Interviewer: The target is a helix-hairpin-helix domain-containing protein from Actinomadura rubrisoli: MVARRSSRRAEARQLAAADPMSAKQLGIGRRDLPGRSYDDGGLIDVNRVPAEIFTHFSGVTAEKAAHVIAVRTSLGGAFSSVEELMAMVELPPDLLDEVAEYAIIIR

The starting nanobody, numbered sequentially along its chain, is: QVQLVESGGGLVQSGDSLRLSCTASGRIVSINEAGWYRQAPGKRRELVADIGRGGFTFYADSVKGRFTISRDNTKDTVYLQMNSLKPEDTAVYYCNADLKDDEYEYWGKGTQVTVSS

Predicted complex (target, then binder):
């Protein structure tokens, strides 16, 4: 019996909060990388993924994805929260639930 | 009581297209998140594509640009459109999904896709 995807995301978030180094080594949030063995339920590490990954969110164009990277760079290379990402990139408010469900920020 | 039923597999030639369907039946309120996996002989089952809350989609690199996952919530159906098929795509394709009203992820029985050169 396999736990639903949202439960796997919650477990991965708990691990990343408790042990960020191990979470990074397991590739939590890095669906762009091959060979990952840990099933994180589909999390996206918004501070480490390439621009292309952001186009996977509903309605996000390649141009908007490039803007996400530019904003990330202007903030010193990292978003500090999902709320900051949404506000600074100016993503539509109706995307908040989707982004919050899949986005992770690992210390 | 909940069943996922795949259809649309078959034998095709390199360059052809196929569309797989996965329909949830039983006492299903609605599909929450879903995905397509495939398993070739002697290999591990691998994720092909998934679709989540709000329509968030993900594709394995090997199928990106060729395959499209979609869903029709009015029919409790998830689709995988497979274009430009290659012999390397030969596998049993499995649908999986979780439902909004329970805690489990369900798997279909699989549908065979065979791509000859």
């Amino acid at each position: 019996m396999v736990a639903r995807r949202s439960s796997r995301r919650a477990e991965a978030r708990q691990l990343a909060a408790a042990d960020p180094m191990s979470a990074k080594q397991l590739g939590i949030g890095r669906r762009d990388l091959p060979g990952r063995s840990y099933d994180d339920g589909g999390l996206i590490d918004v501070n480490r993924v390439p621009a292309e990954i952001f186009t996977h969110f509903s309605g996000v164009t390649a141009e908007k994805a490039a803007h996400v990277i530019a904003v990330r760079t202007s903030l010193g290379g990292a978003f500090s929260s999902v709320e900051e990402l949404m506000a600074m990139v100016e993503l539509p408010p109706d995307l908040l639930d989707e982004v919050a469900e899949y986005a992770i920020i690992i210390r | 009581q909940v069943q996922l039923v795949e259809s649309g597999g078959g034998l095709v030639q390199s360059g052809d297209s196929l569309r797989l369907s996965c329909t949830a039946s039983g006492r299903i309120v609605s599909i929450n998140e879903a995905g397509w996996y495939r398993q070739a002989p002697g290999k591990r089952r691998e994720l092909v594509a998934d679709i989540g809350r709000g329509g968030f989609t993900f594709y394995a690199d090997s199928v990106k640009g060729r395959f499209t996952i979609s869903r029709d919530n009015t029919k409790d159906t998830v689709y995988l459109q497979m274009n430009s098929l290659k012999p390397e795509d030969t596998a049993v394709y499995y649908c999986n999904a979780d439902l909004k009203d329970d805690e489990y992820e369900y798997w279909g029985k699989g549908t065979q896709v065979t791509v000859s050169s």

Designer: All structures and binding changes here are computed predictions, not laboratory measurements.

Interviewer: Judge the nanobody's F56H variant: does predicted binding drop?

Designer: Yes, sharply. F56, in CDR2, nestles among target I44, H56, F57, E98 and Y102. With histidine, the model finds no reliable arrangement. A smaller, more polar ring probably suits this largely hydrophobic patch poorly.

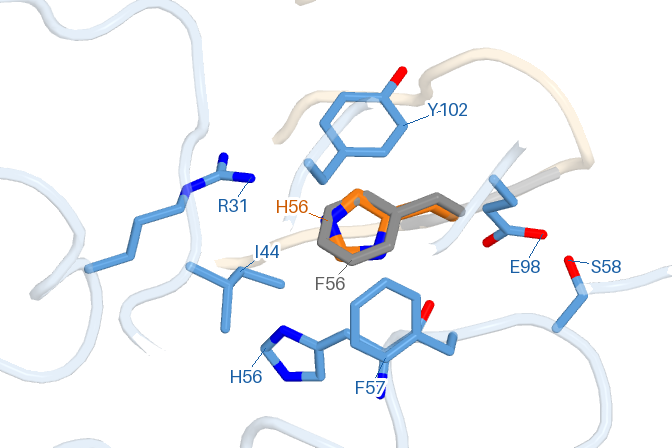
F56H near target I44, F57 and Y102, with the old side chain gray, the new one orange and target residues blue. Each close-up shows one of several predicted models, with close polar atoms joined by dashes; a bond that most other predictions lack is treated as absent in the text.

Interviewer: Are G52T, R53T and E105D together likely to hurt the interaction?

Designer: Yes, they likely hurt it badly, leaving no dependable pose. CDR2's G52 and R53 graze target Y102, while CDR3's E105 forms salt bridges with target R5 and R8. Aspartate may be too short for those, but the trial cannot assign blame.

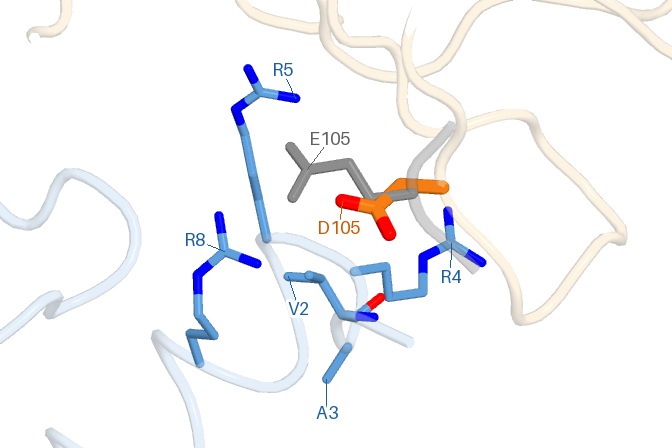
E105D near target R4, R5 and R8, with the variant overlaid on the earlier pose.

Interviewer: Does F56T with D98Y make the binder stick better?

Designer: No, predicted binding is far worse, and the placement is uncertain. Threonine removes the F56 ring, while tyrosine removes CDR3's negative charge beside target R4. Either could matter.

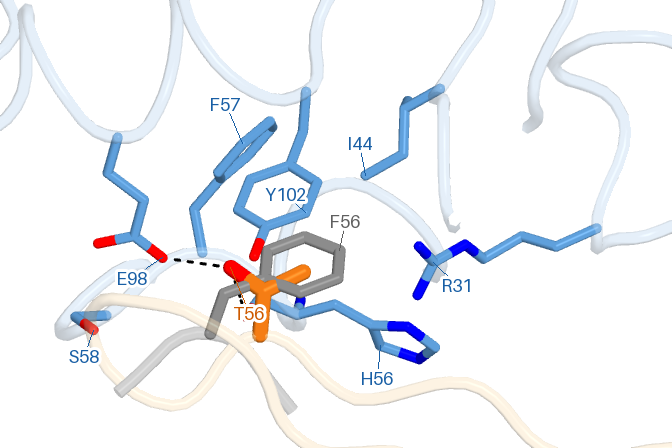
F56T amid target I44, H56, F57 and Y102.

Interviewer: Judge G54N, E103Y and Y104E together: does modelled binding drop?

Designer: Yes, steeply, without a credible pose. Originally, the backbone of CDR2's G54 hydrogen-bonds to target S58, while in CDR3, E103 brushes target R4 and Y104 rests on target M1. Their effects cannot be separated.

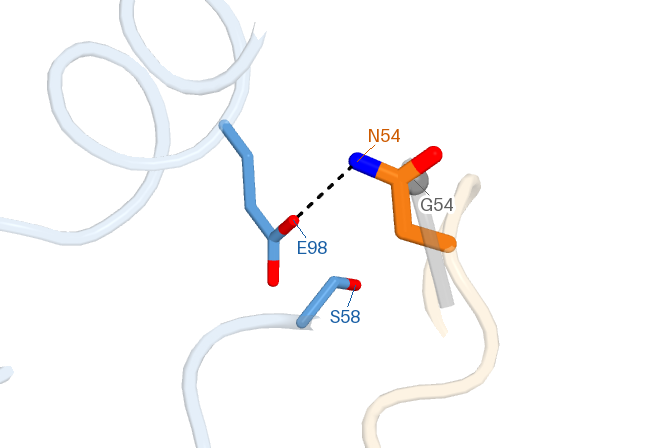
G54N beside target S58 and E98.

Interviewer: Is G52S likely to hurt?

Designer: Yes, it likely does. Serine adds a hydrogen bond to target E98 and closer contact with target Y102, but binder F56 loses its backbone hydrogen bond to E98. Even a small side chain may disturb this loop.

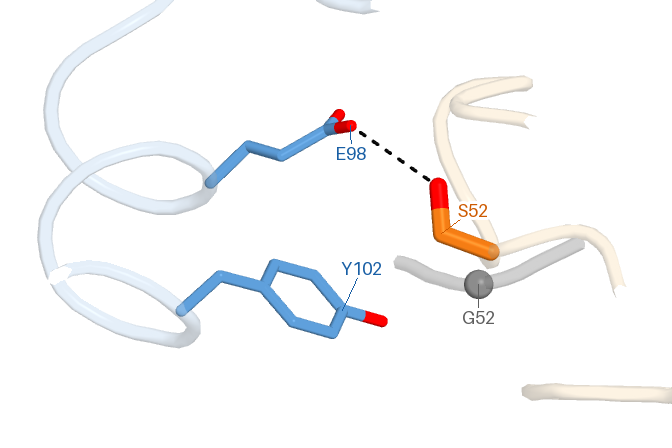
G52S beside target E98 and Y102.

Interviewer: Do G55A, L99S and E105Q together improve binding?

Designer: No, predicted binding stays roughly where it was. Alanine in CDR2 only skims the target, and binder positions 99 and 56 lose backbone hydrogen bonds to target R4 and E98, respectively. Q105 trades its salt bridges for hydrogen bonds to target V2, A3 and D39, while binder D98 pairs with target R5. Gains and losses may cancel.

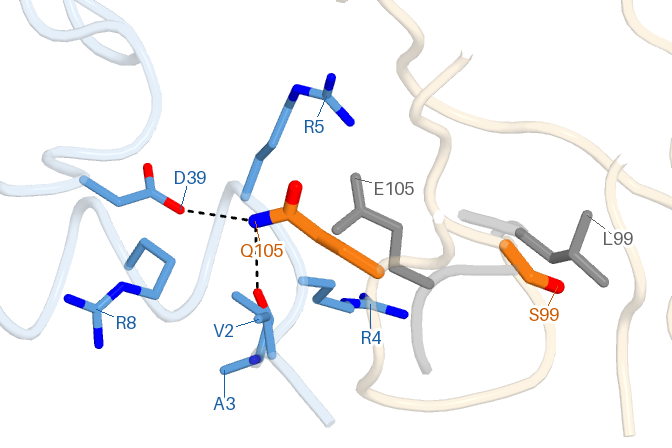
E105Q and L99S near target V2, A3, R4, R5 and D39.

Interviewer: Judge Y104R: does computed binding drop?

Designer: Yes, it drops. Tyrosine lies against target M1, whereas arginine finds no stable partner, and binder D102 loses its backbone hydrogen bond to target R4. Positive charge may be unwelcome near this arginine-rich segment.

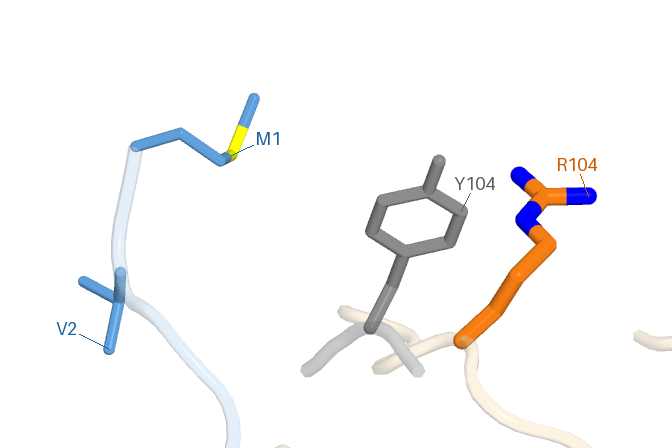
Y104R beside target M1 and V2.

Interviewer: Are R53T, D98E and D102S likely to hurt together?

Designer: Yes, they likely do. Binder T53 gains a backbone hydrogen bond to target Y102, and S102 keeps the one to target R4. E98 in the binder adds a salt bridge with R4 and a hydrogen bond to target R5's backbone. These contacts don't explain the decline.

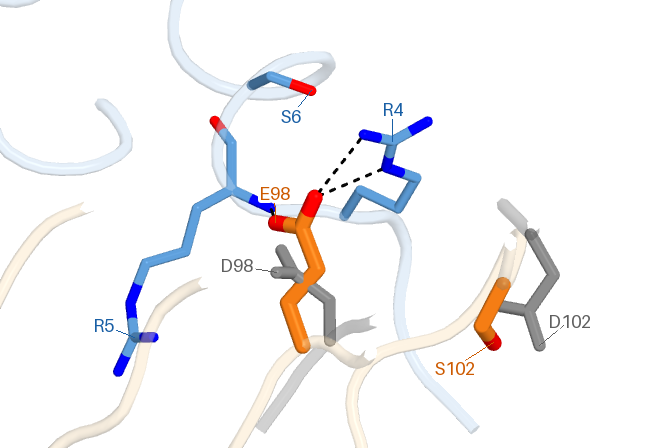
D98E and D102S near target R4, R5 and S6.

Interviewer: Does N32W with A34Q make it stick better?

Designer: No, predicted binding worsens. Originally these CDR1 positions lightly touch target R4 and R5. Tryptophan instead leans on target E98 and E101, and glutamine finds no lasting contact. Binder D50 and Y37 gain contacts, but F56 and T57 lose backbone hydrogen bonds, suggesting the added bulk shifts CDR2.

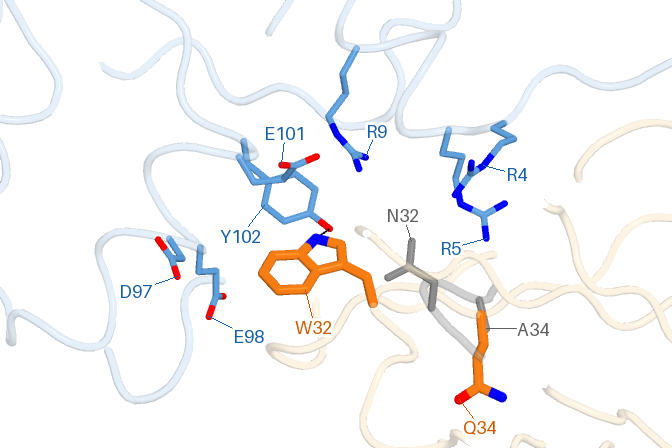
N32W and A34Q near target R4, R5, E98 and E101.

Interviewer: Judge N96Q: does predicted binding drop?

Designer: No, it holds steady. Either amide at this CDR3 position hydrogen-bonds to target R5. Binder D50 gains a salt bridge with R5, without evident benefit.

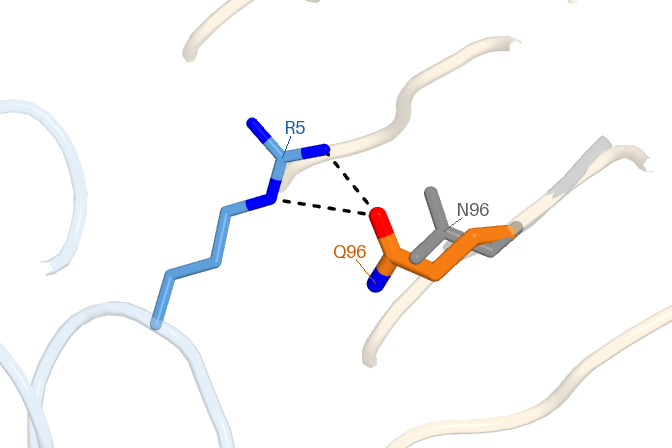
N96Q beside target R5.

Interviewer: Is R53T with D102S likely to hurt?

Designer: No, the interaction probably stays the same. Again, T53 gains a backbone hydrogen bond to target Y102 and S102 keeps its bond to target R4. This implicates D98E in the earlier decline, perhaps because glutamate's extra length fits poorly. The working design is still the original.

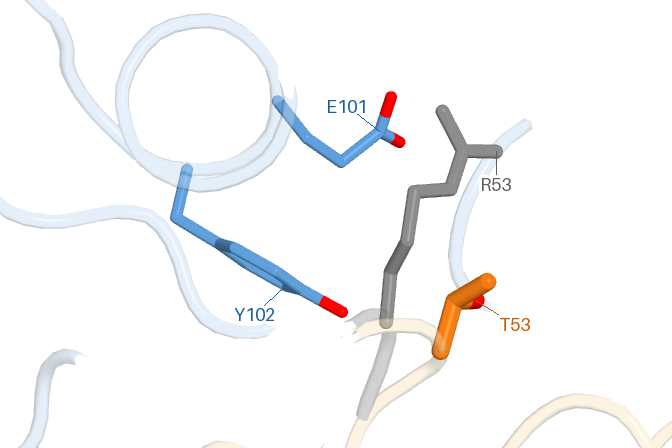
R53T near target E101 and Y102.

Interviewer: Does G55S make the binder stick better?

Designer: Yes, it improves predicted binding and becomes the working design. Glycine only grazes target S58 and E98. Serine settles against S58, and both it and binder F56 gain backbone hydrogen bonds to that residue, plausibly steadying CDR2.

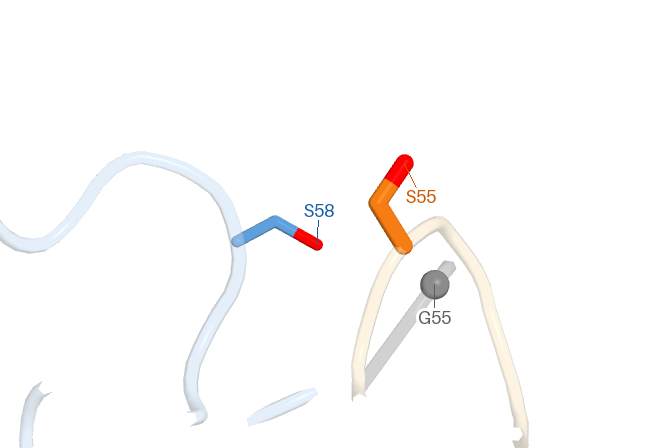
G55S beside target S58.

Interviewer: Judge N96T with D102Y on that background: does predicted binding drop?

Designer: No, it climbs, and both join the working design. Threonine preserves the hydrogen bond to target R5, and tyrosine the backbone bond to target R4. Binder D98 gains close contact and a salt bridge with R5. CDR3 may sit better, though neither substitution can claim sole credit.

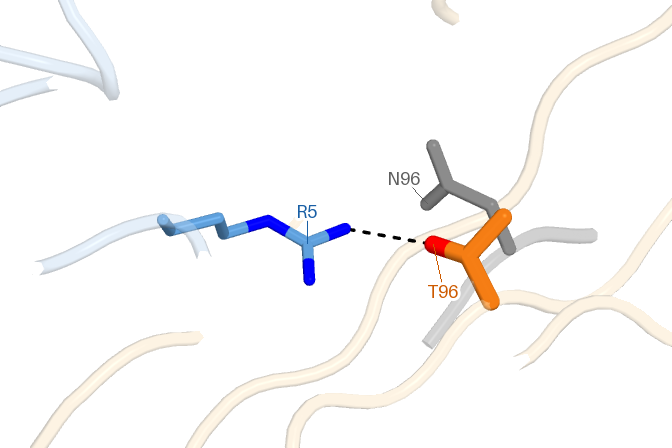
N96T beside target R5.

Interviewer: Is Y102S with E105D likely to hurt?

Designer: Yes, it likely hurts severely, leaving no trustworthy pose. In the working design, binder Y102 bonds to target R4, while E105 lies along target V2 and pairs with R5 and R8. Serine at 102 was tolerated earlier, so suspicion falls on the shorter aspartate, though it is never tested alone.

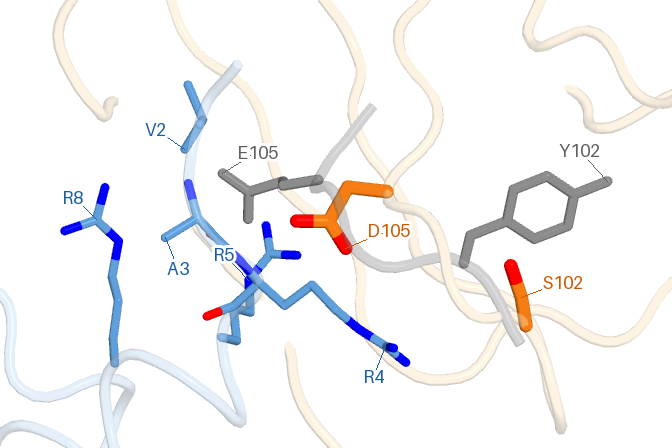
E105D and Y102S near target V2, R4, R5 and R8.

Interviewer: Do R53K, S55Q and F58K together make it stick better?

Designer: Yes, predicted binding improves, and the working design takes all three. K53 gives up the salt bridges arginine now makes with target D97 and E101, but keeps its backbone bond to target Y102 and rests against it. Q55 retains the backbone bond to target S58. K58, like phenylalanine, contacts target R31 and H56, and adds a hydrogen bond to R31's backbone. Binder F56 gains contact with R31, although it and T57 each lose a backbone bond. CDR2 may fit better overall, but the credit cannot be divided.

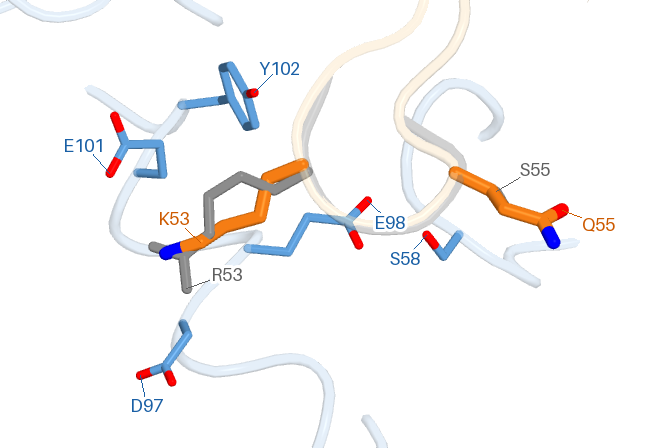
R53K and S55Q near target S58, D97, E101 and Y102.

Interviewer: Judge F56L with E105P: does modelled binding drop?

Designer: Yes, drastically, with no convincing placement. Leucine removes the ring from the patch around target F57. Proline removes both the charge that pairs with target R5 and R8 and a backbone NH that may bond to target V2. Either loss could contribute.

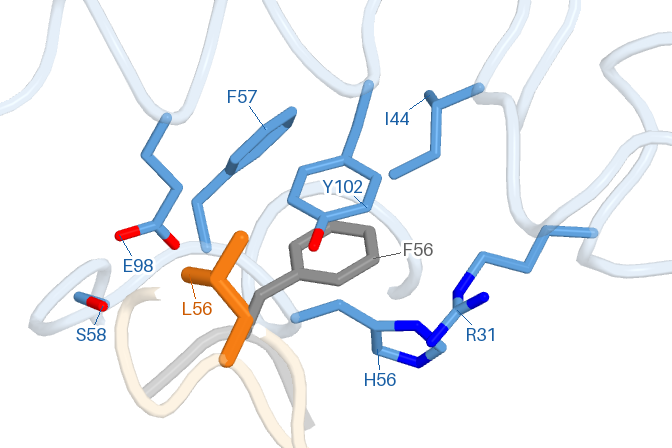
F56L amid target I44, F57 and Y102, with the variant overlaid on the earlier pose.

Interviewer: Is K53Y with F56L likely to hurt?

Designer: Yes, it likely hurts greatly. Y53 keeps the backbone bond to target Y102 and spreads onto target D97 and E101. L56 gains a backbone bond to target E98 but no longer packs against it or reaches I44. Leucine probably underfills the site, although tyrosine may share the blame.

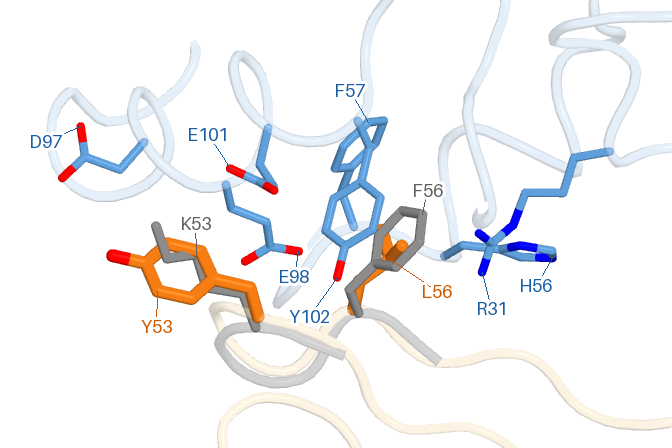
F56L and K53Y near target F57, E98, E101 and Y102.

Interviewer: Which design comes out best?

Designer: The one carrying R53K, G55Q, F58K, N96T and D102Y, with a confidently modelled interface and far better predicted binding than the start: QVQLVESGGGLVQSGDSLRLSCTASGRIVSINEAGWYRQAPGKRRELVADIGKGQFTKYADSVKGRFTISRDNTKDTVYLQMNSLKPEDTAVYYCTADLKDYEYEYWGKGTQVTVSS

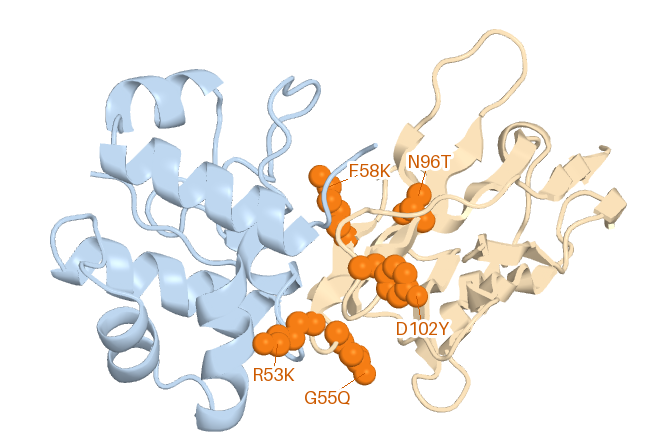
The final complex, with the target pale blue, the binder pale orange and side chains differing from the start as orange spheres.

Interviewer: What does this target want from a binder?

Designer: The predictions favor phenylalanine at binder position 56, against target I44, H56, F57 and Y102; every variant replacing it fares far worse. Around it, they favor glycine at 52, serine or glutamine at 55 beside target S58, and lysines at 53 and 58, the glutamine and lysines being supported only as a group.

For the target's arginine-rich N-terminus, they favor acidic D98 and E105, a hydrogen-bonding side chain such as threonine at 96, and Y104 against target M1. Position 102 bonds through its backbone and accepts tyrosine. Binder E33, D50 and K64 supply salt bridges to target R9, R31 and E52, respectively, though no trial tests them.

The predictions argue against arginine at 104 and, less directly, against lengthening D98, shortening E105 or enlarging 32 and 34 together. Extra contacts alone do not assure better predicted binding.